# Design review: a nanobody against a Sel1 repeat protein

This site on a gammaproteobacterial Sel1 repeat family protein poses a mixed chemical problem. Its helices expose aromatic and aliphatic side chains among acidic, basic and neutral polar groups, so a binder has to cover greasy surface without stranding the polar groups beside it. All structures and binding effects described here are computed, not measured.

Target sequence: MVSQAIKARNDYLRGRRLETGDGCPVDLVFAAYFYRRAALRGLAEAQHALGFLYATGQGVTLNETMAVHWFEAAARQNQVSAQHNLGVMYAEGRGVPRNEEIAVRWFYQAALGGSAEAREWLARCEPGQAIGNNP

Starting nanobody: QLQLVESGGGLVQAGGSLRLSCTASGSTGVMGWFRQGPGKEREFVAYIWARSGKAYYADSVKGRFTISRDNAKNTLYLQMNSLKSEDTAVYYCAALALGRGDEPGVWGKGTRVTVSS

This is the structural model for those sequences.
């Protein structure tokens, strides 16, 4: 049965309309509500969106630990934007202890997933060789 | 929303120096400089990690350019020495930042550097 995947997708799309004000007034609290329903069903795009709202305090009280939780769930499903954002959280120590090595690994995964910007940032850096190396 | 504002571009003779600045509206863990010459693709110049201060350079600028950062002011610098005509480009400040879109990252509008012979 694909009804659970369809329900998750529909909730995600409703959250997107509320977040952007597409055909309705912007309502970030309800956007977060619908993203959470879709995220709990495992939809990576919704997990990323919910993580972003927690990381920025939009529609929910700012909670960087919860943002990392949801970014990680999406990142493990190869959601590229979540891999990037999880890398940022580790690079800055937001919601997790700062760890530049872990940050580089997530940026590397985002680059493998097709992020041209992540690839450009890593062009002269390899995991474990970040200091002083000439690529 | 994170915003980046570059300054310091201009016309300079070969062998000369310029210092570019980029002020960020908030903190970020990694900032860098990219450049795009006429008719060319954008290319990496240098980047720096905020906390460790580790810096990385493209081969073409290593030894001539120095990237640095003032974390208290959220300001990124690029000291460009021994400038060559091939350094002529629009220089963009960029930051890895939390993003909602498919290609995360924030870019400035760029500052033009022209190196004359």
């Amino acid at each position: 049965m694909v009804s659970q995947a369809i329900k998750a997708r529909n909730d995600y799309l409703r959250g997107r309309r509320l977040e952007t004000g597409d055909g309705c007034p912007v309502d970030l609290v309800f956007a977060a509500y619908f993203y959470r329903r879709a995220a709990l069903r495992g939809l990576a795009e919704a997990q990323h969106a919910l993580g972003f709202l927690y990381a920025t305090g939009q529609g929910v009280t700012l909670n960087e630990t919860m943002a990392v939780h949801w970014f990680e769930a999406a990142a493990r499903q190869n959601q590229v934007s979540a891999q990037h954002n999880l890398g940022v959280m580790y690079a800055e120590g937001r919601g997790v202890p700062r760890n530049e090595e872990i940050a580089v690994r997530w940026f590397y995964q985002a680059a493998l997933g097709g992020s041209a910007e992540a690839r450009e940032w890593l062009a002269r850096c390899e995991p474990g060789q970040a200091i002083g190396n000439n690529p | 929303q994170l915003q980046l504002v570059e300054s310091g571009g201009g016309l300079v003779q070969a062998g000369g120096s310029l210092r570019l600045s980029c002020t960020a509206s908030g903190s970020t863990g990694v900032m860098g400089w990219f450049r795009q010459g006429p008719g060319k693709e954008r290319e990496f110049v240098a980047y720096i990690w905020a906390r460790s201060g580790k810096a990385y350079y493209a081969d073409s600028v290593k030894g001539r350019f120095t990237i640095s950062r003032d974390n208290a002011k959220n300001t990124l610098y690029l000291q460009m020495n021994s400038l060559k005509s091939e350094d002529t480009a629009v220089y963009y400040c960029a930051a890895l930042a939390l993003g909602r879109g498919d290609e995360p990252g924030v870019w400035g509008k760029g500052t033009r550097v022209t190196v004359s012979s």

Numbering is sequential along each chain and follows no antibody scheme. Each step makes substitutions in the parent sequence, the best-ranked binder so far.

## CDR1 and the CDR3 arginine

Step 1 makes S27T, at a serine that only grazes target Glu92. My read of the prediction is that there is probably no real difference in affinity, and the parent sequence stays. Threonine sits just as far out on the edge, which may explain the indifference. Binder Ser52 loses its backbone hydrogen bond to target Glu100 at no evident cost.

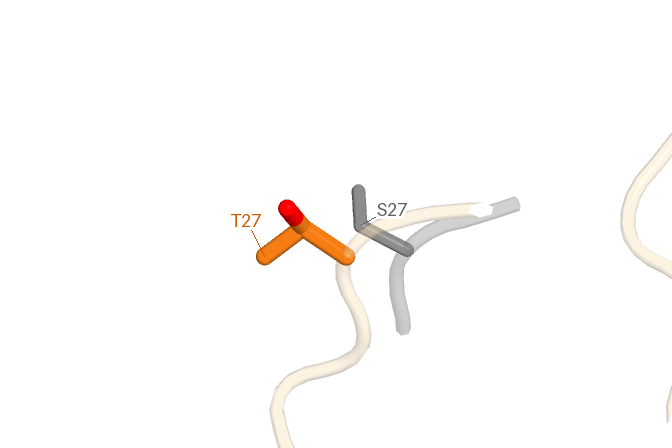
S27T, with the old side chain gray and the new one orange; target residues, blue in close-ups, are too distant to appear here. Each close-up shows one of several predicted models, with close polar atoms joined by dashes; the text goes by what most predictions agree on, which may be fewer bonds.

Step 2 combines G32R and R100L. Binder Gly32 brushes target Trp121, while binder Arg100 forms a salt bridge with target Glu19, hydrogen-bonds to Tyr35 and rests on Ala49 and Phe52, near the like-charged Arg16. The variant's predicted affinity is lower than the parent's, and it is dropped. No reliable pose emerges, so contacts cannot assign the loss to either substitution.

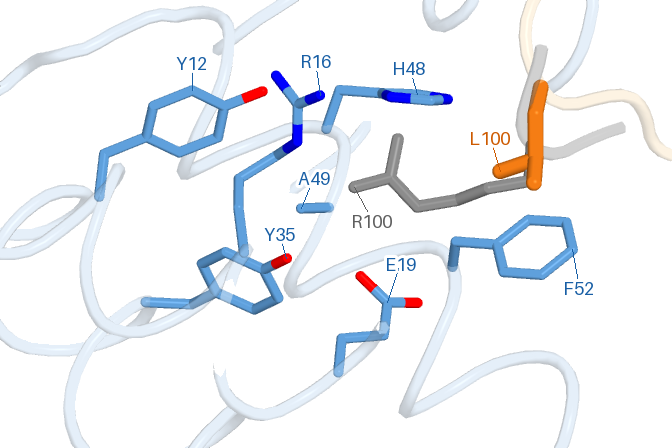
R100L, with target residues including Arg16, Glu19, Tyr35 and Phe52.

## CDR2 beside target Arg98 and Glu100

Step 3 makes R51G, removing an arginine that lies against target Arg98. The predicted complex is likely far tighter than the parent's, and this variant becomes the parent sequence. Gly51 makes a backbone hydrogen bond to target Glu100. The gain plausibly comes from that bond and from ending the repulsion between neighboring positive charges.

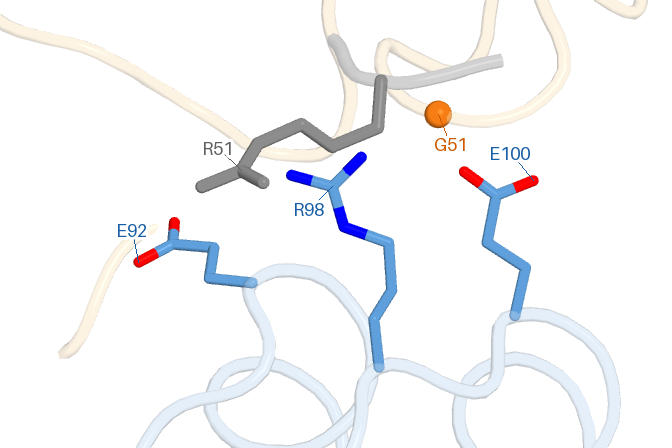
R51G, with target Glu92, Arg98 and Glu100.

Step 4 pairs W49L with G51R. Binder Trp49 covers target Glu100, Ala103, Val104 and Phe107, and binder Gly51 holds its backbone bond to that glutamate. The modeled complex suggests that the pair greatly loosens binding, and neither is kept. Leu49 reaches only target Glu100, and Arg51 again meets target Arg98. The pose shifts, taking binder Val30 and Phe34 off target Trp121 and breaking the bond from binder Gly29 to target Glu92. Step 3 implicates the arginine; the smaller leucine may add to the loss, but is not tested alone.

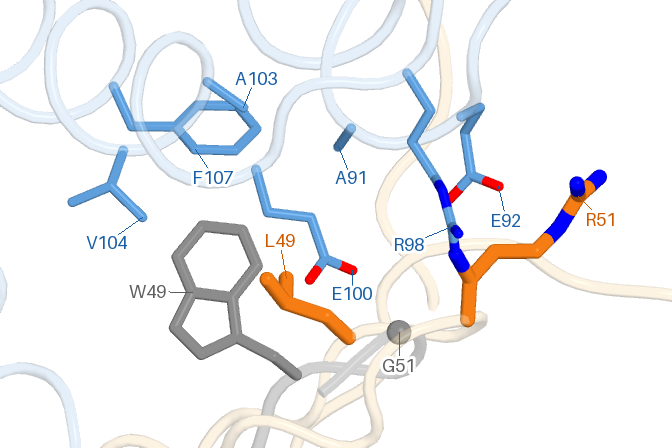
W49L and G51R, with target residues including Arg98, Glu100, Val104 and Phe107.

## Along the target's His84 helix

Step 5 makes G99P, where the glycine backbone hydrogen-bonds to target Asn85. I read the prediction as a probable large loss in affinity, so the parent stands. Pro99 keeps the bond and adds contact with target His84, so the contacts do not explain the result. Proline's ring may restrict the loop to an unfavorable shape.

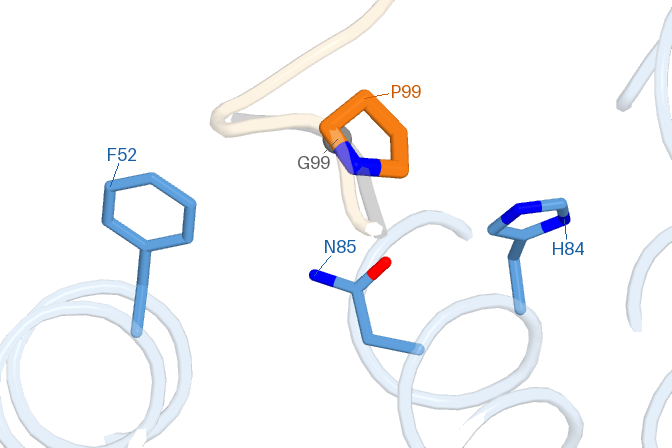
G99P, with target Phe52, His84 and Asn85.

Step 6 combines P104Y and G105A. Binder Pro104 skims target His84, Ser115 and Ala118, and binder Gly105 has no lasting contact. Predicted affinity is higher than the parent's, and both substitutions carry forward. Tyr104 lies against target Ser81, His84 and Glu117, with a hydrogen bond to Ser81 and a backbone bond to His84. Ala105 only grazes target Glu117. A broad ring with a hydroxyl seems suited to this polar patch, although this step cannot separate the two substitutions.

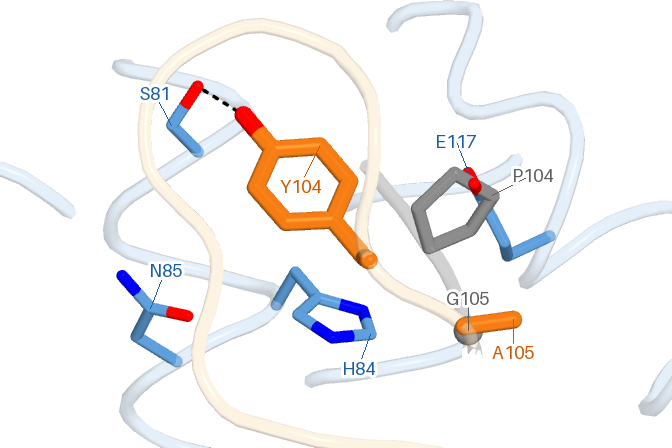
P104Y and G105A, with the old binder laid onto the new pose beside target Ser81, His84, Asn85 and Glu117.

Step 7 makes G29Y, at a glycine with a backbone hydrogen bond to target Glu92. The computed complex is likely much looser than the parent's, and glycine stays. Tyr29 contacts target Ala91, Glu92 and Arg98, but the backbone bond disappears, as does the one from binder Gly51 to target Glu100. The added bulk probably prevents the close approach these bonds need.

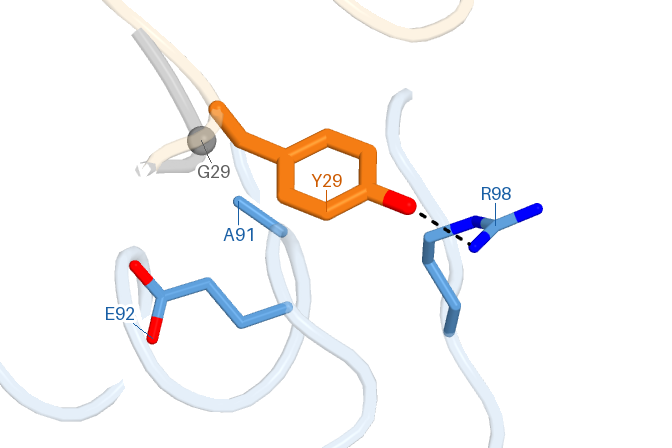
G29Y, with target Ala91, Glu92 and Arg98.

Step 8 makes A97V, where the alanine backbone bonds to target His84. The model suggests essentially unchanged binding, and the parent is retained. Val97 keeps that bond, although binder Gly101 loses its backbone bond to target Ser81. A position that works through its main chain can apparently accept a slightly larger side chain.

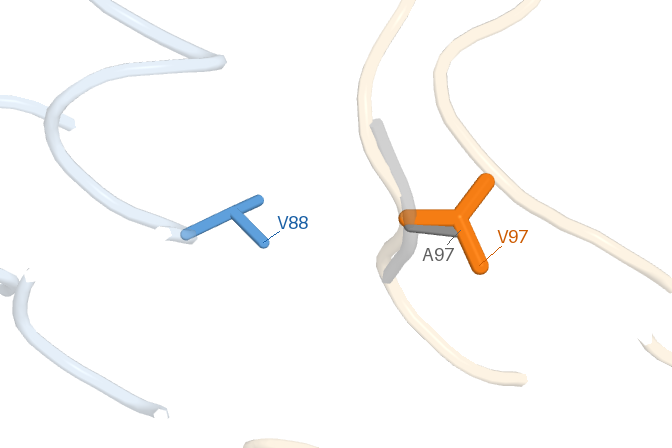
A97V, with target Val88.

## The target's C-terminal stretch and the middle of CDR3

Step 9 makes Y56I, replacing a tyrosine that rests on target Cys125. My read is that predicted affinity probably does not change, so tyrosine stays. Ile56 leans on target Arg124 instead, perhaps trading one peripheral contact for a comparable one.

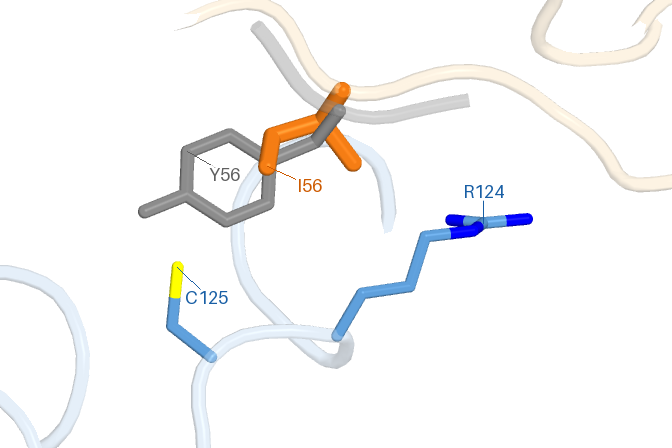
Y56I, with target Arg124 and Cys125.

Step 10 combines L98T and R100L. Binder Leu98 sits against target Asn85, Val88 and Met89, while binder Arg100 engages target Glu19, Tyr35, Ala49 and Phe52. The variant's predicted affinity is far lower than the parent's, and it is set aside. The binder adopts a different pose in which neither new residue keeps steady contact. Losing hydrophobic packing and a salt bridge together may unseat the loop, though their shares are unresolved.

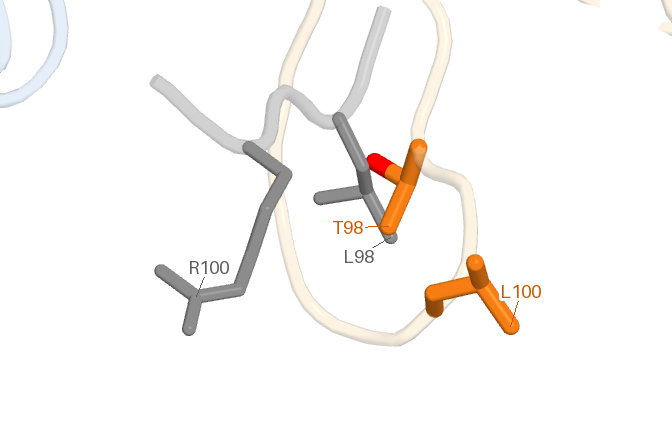
L98T and R100L, with the old binder laid onto the new pose and no target residue near enough to draw.

Step 11 makes Y104A, removing the ring that lies across target Ser81, His84 and Glu117. The predicted complex is likely far looser than the parent's, so tyrosine remains. Ala104 still touches target His84 and Glu117 but loses the hydrogen bonds to Ser81 and His84. Because binder Ala105 is unchanged, this isolates the tyrosine's value and supports it as the likely source of the gain in step 6.

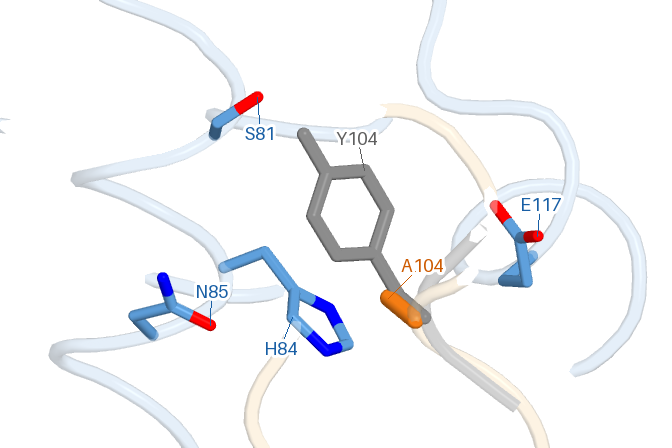
Y104A, with target Ser81, His84, Asn85 and Glu117.

Step 12 makes G99A, at the glycine whose backbone bonds to target Asn85. The modeled complex suggests tighter binding, and the variant becomes the parent sequence. Ala99 keeps that bond and adds a backbone bond to target His48. A methyl group may steady the loop while preserving the amide hydrogen and some of the freedom that proline removes.

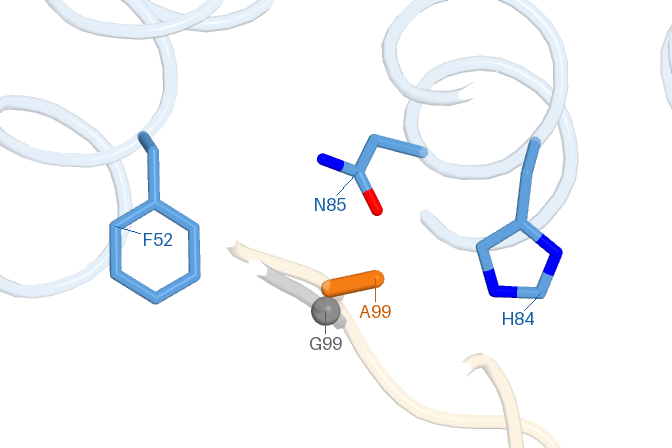
G99A, with target Phe52, His84 and Asn85.

Step 13 makes A55H, at an alanine in glancing contact with target Gly132, Asn133 and Asn134. I read the prediction as probably no real difference in affinity, and alanine stays. His55 settles against target Asn134 and Pro135. This end of the target chain may be too mobile to reward extra contact.

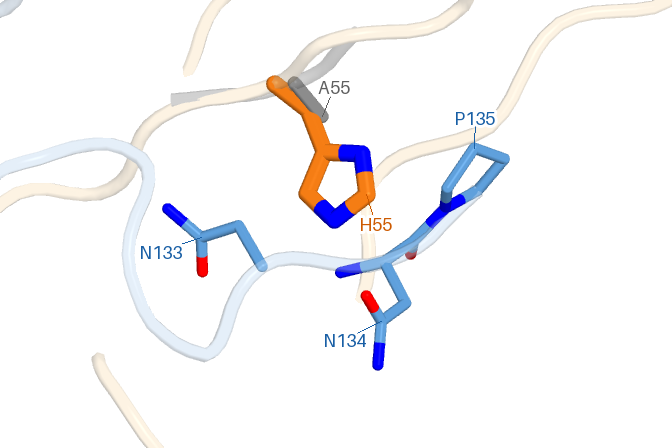
A55H, with target Asn133, Asn134 and Pro135.

Step 14 pairs L98W with A99L. Binder Leu98 nestles among target Phe52, Asn85, Val88 and Met89, and binder Ala99 makes backbone bonds to target His48 and Asn85. Predicted affinity is far lower than the parent's, and neither substitution is kept. Crowding by the larger side chains is plausible, but there is no dependable pose to confirm it or single one out.

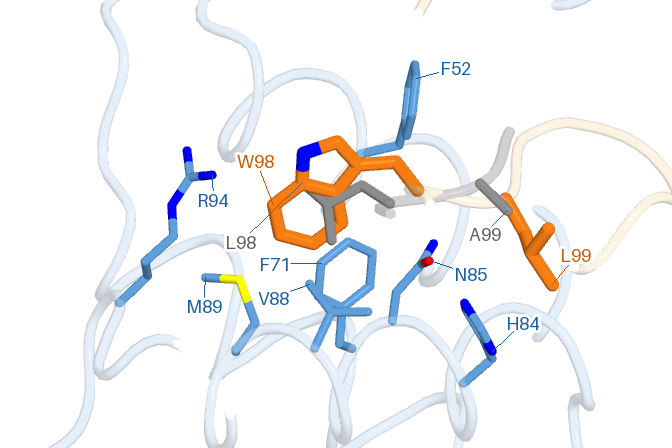
L98W and A99L, with target residues including Phe52, Asn85, Val88 and Met89.

Step 15 makes R100N. The arginine pairs with target Glu19, bonds to Tyr35 and lies along Ala49 and Phe52, close to Arg16. The computed complex is likely much looser than the parent's, and arginine stays. The pose changes, and Asn100 finds no stable partner. Short, neutral asparagine probably cannot replace arginine's reach and charge, which appear to outweigh any repulsion from target Arg16.

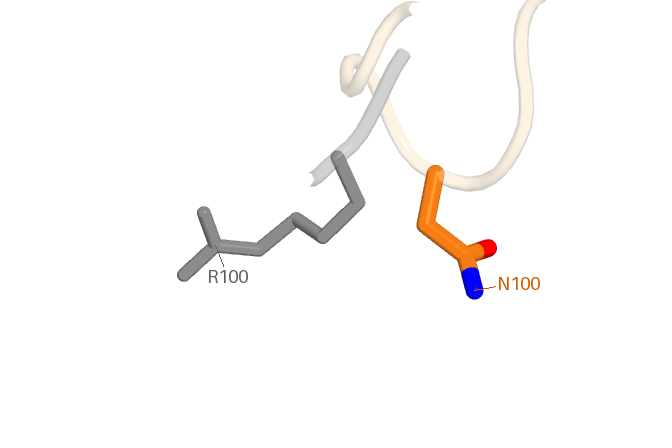
R100N, with the old binder laid onto the new pose and no target residue near enough to draw.

## The whole interface

The best-ranked design carries R51G, G99A, P104Y and G105A. It is predicted to bind far better than the start, with a confidently modeled interface.

Final sequence: QLQLVESGGGLVQAGGSLRLSCTASGSTGVMGWFRQGPGKEREFVAYIWAGSGKAYYADSVKGRFTISRDNAKNTLYLQMNSLKSEDTAVYYCAALALARGDEYAVWGKGTRVTVSS

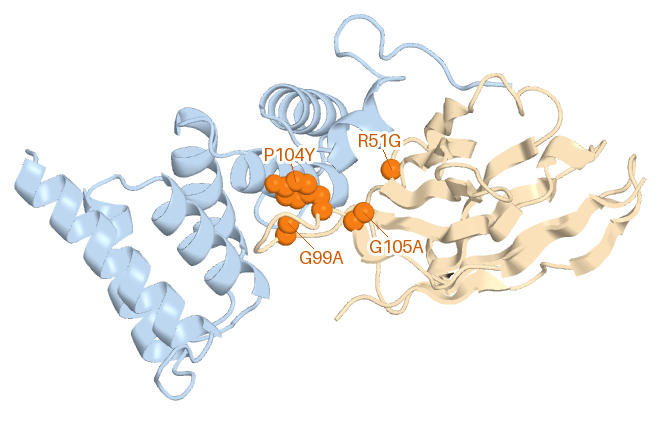
The final complex, with the target pale blue, the binder pale orange and side chains that differ from the start as orange spheres.

The predictions favor a CDR3 with a long, positive arginine at 100 for target Glu19 and a tyrosine at 104 for target Ser81 and His84. Alanine is preferred at binder position 99, over glycine and especially proline. A midsized hydrophobic leucine at 98 and a broad tryptophan at 49 look worth keeping, although each is changed only alongside another substitution. Binder Val30, Phe34, Tyr47, Ala94 and Leu96 cover target Trp121 but remain untested.

Glycine is favored at binder positions 29 and 51, where the backbone bonds to target Glu92 and Glu100, respectively. Binder positions 27, 55, 56 and 97 tolerate the substitutions tried, without predicted gain. The models argue against positive charge beside target Arg98, a bulky ring at binder position 29, enlarging 98 and 99 together, and trimming the side chains at 100 or 104.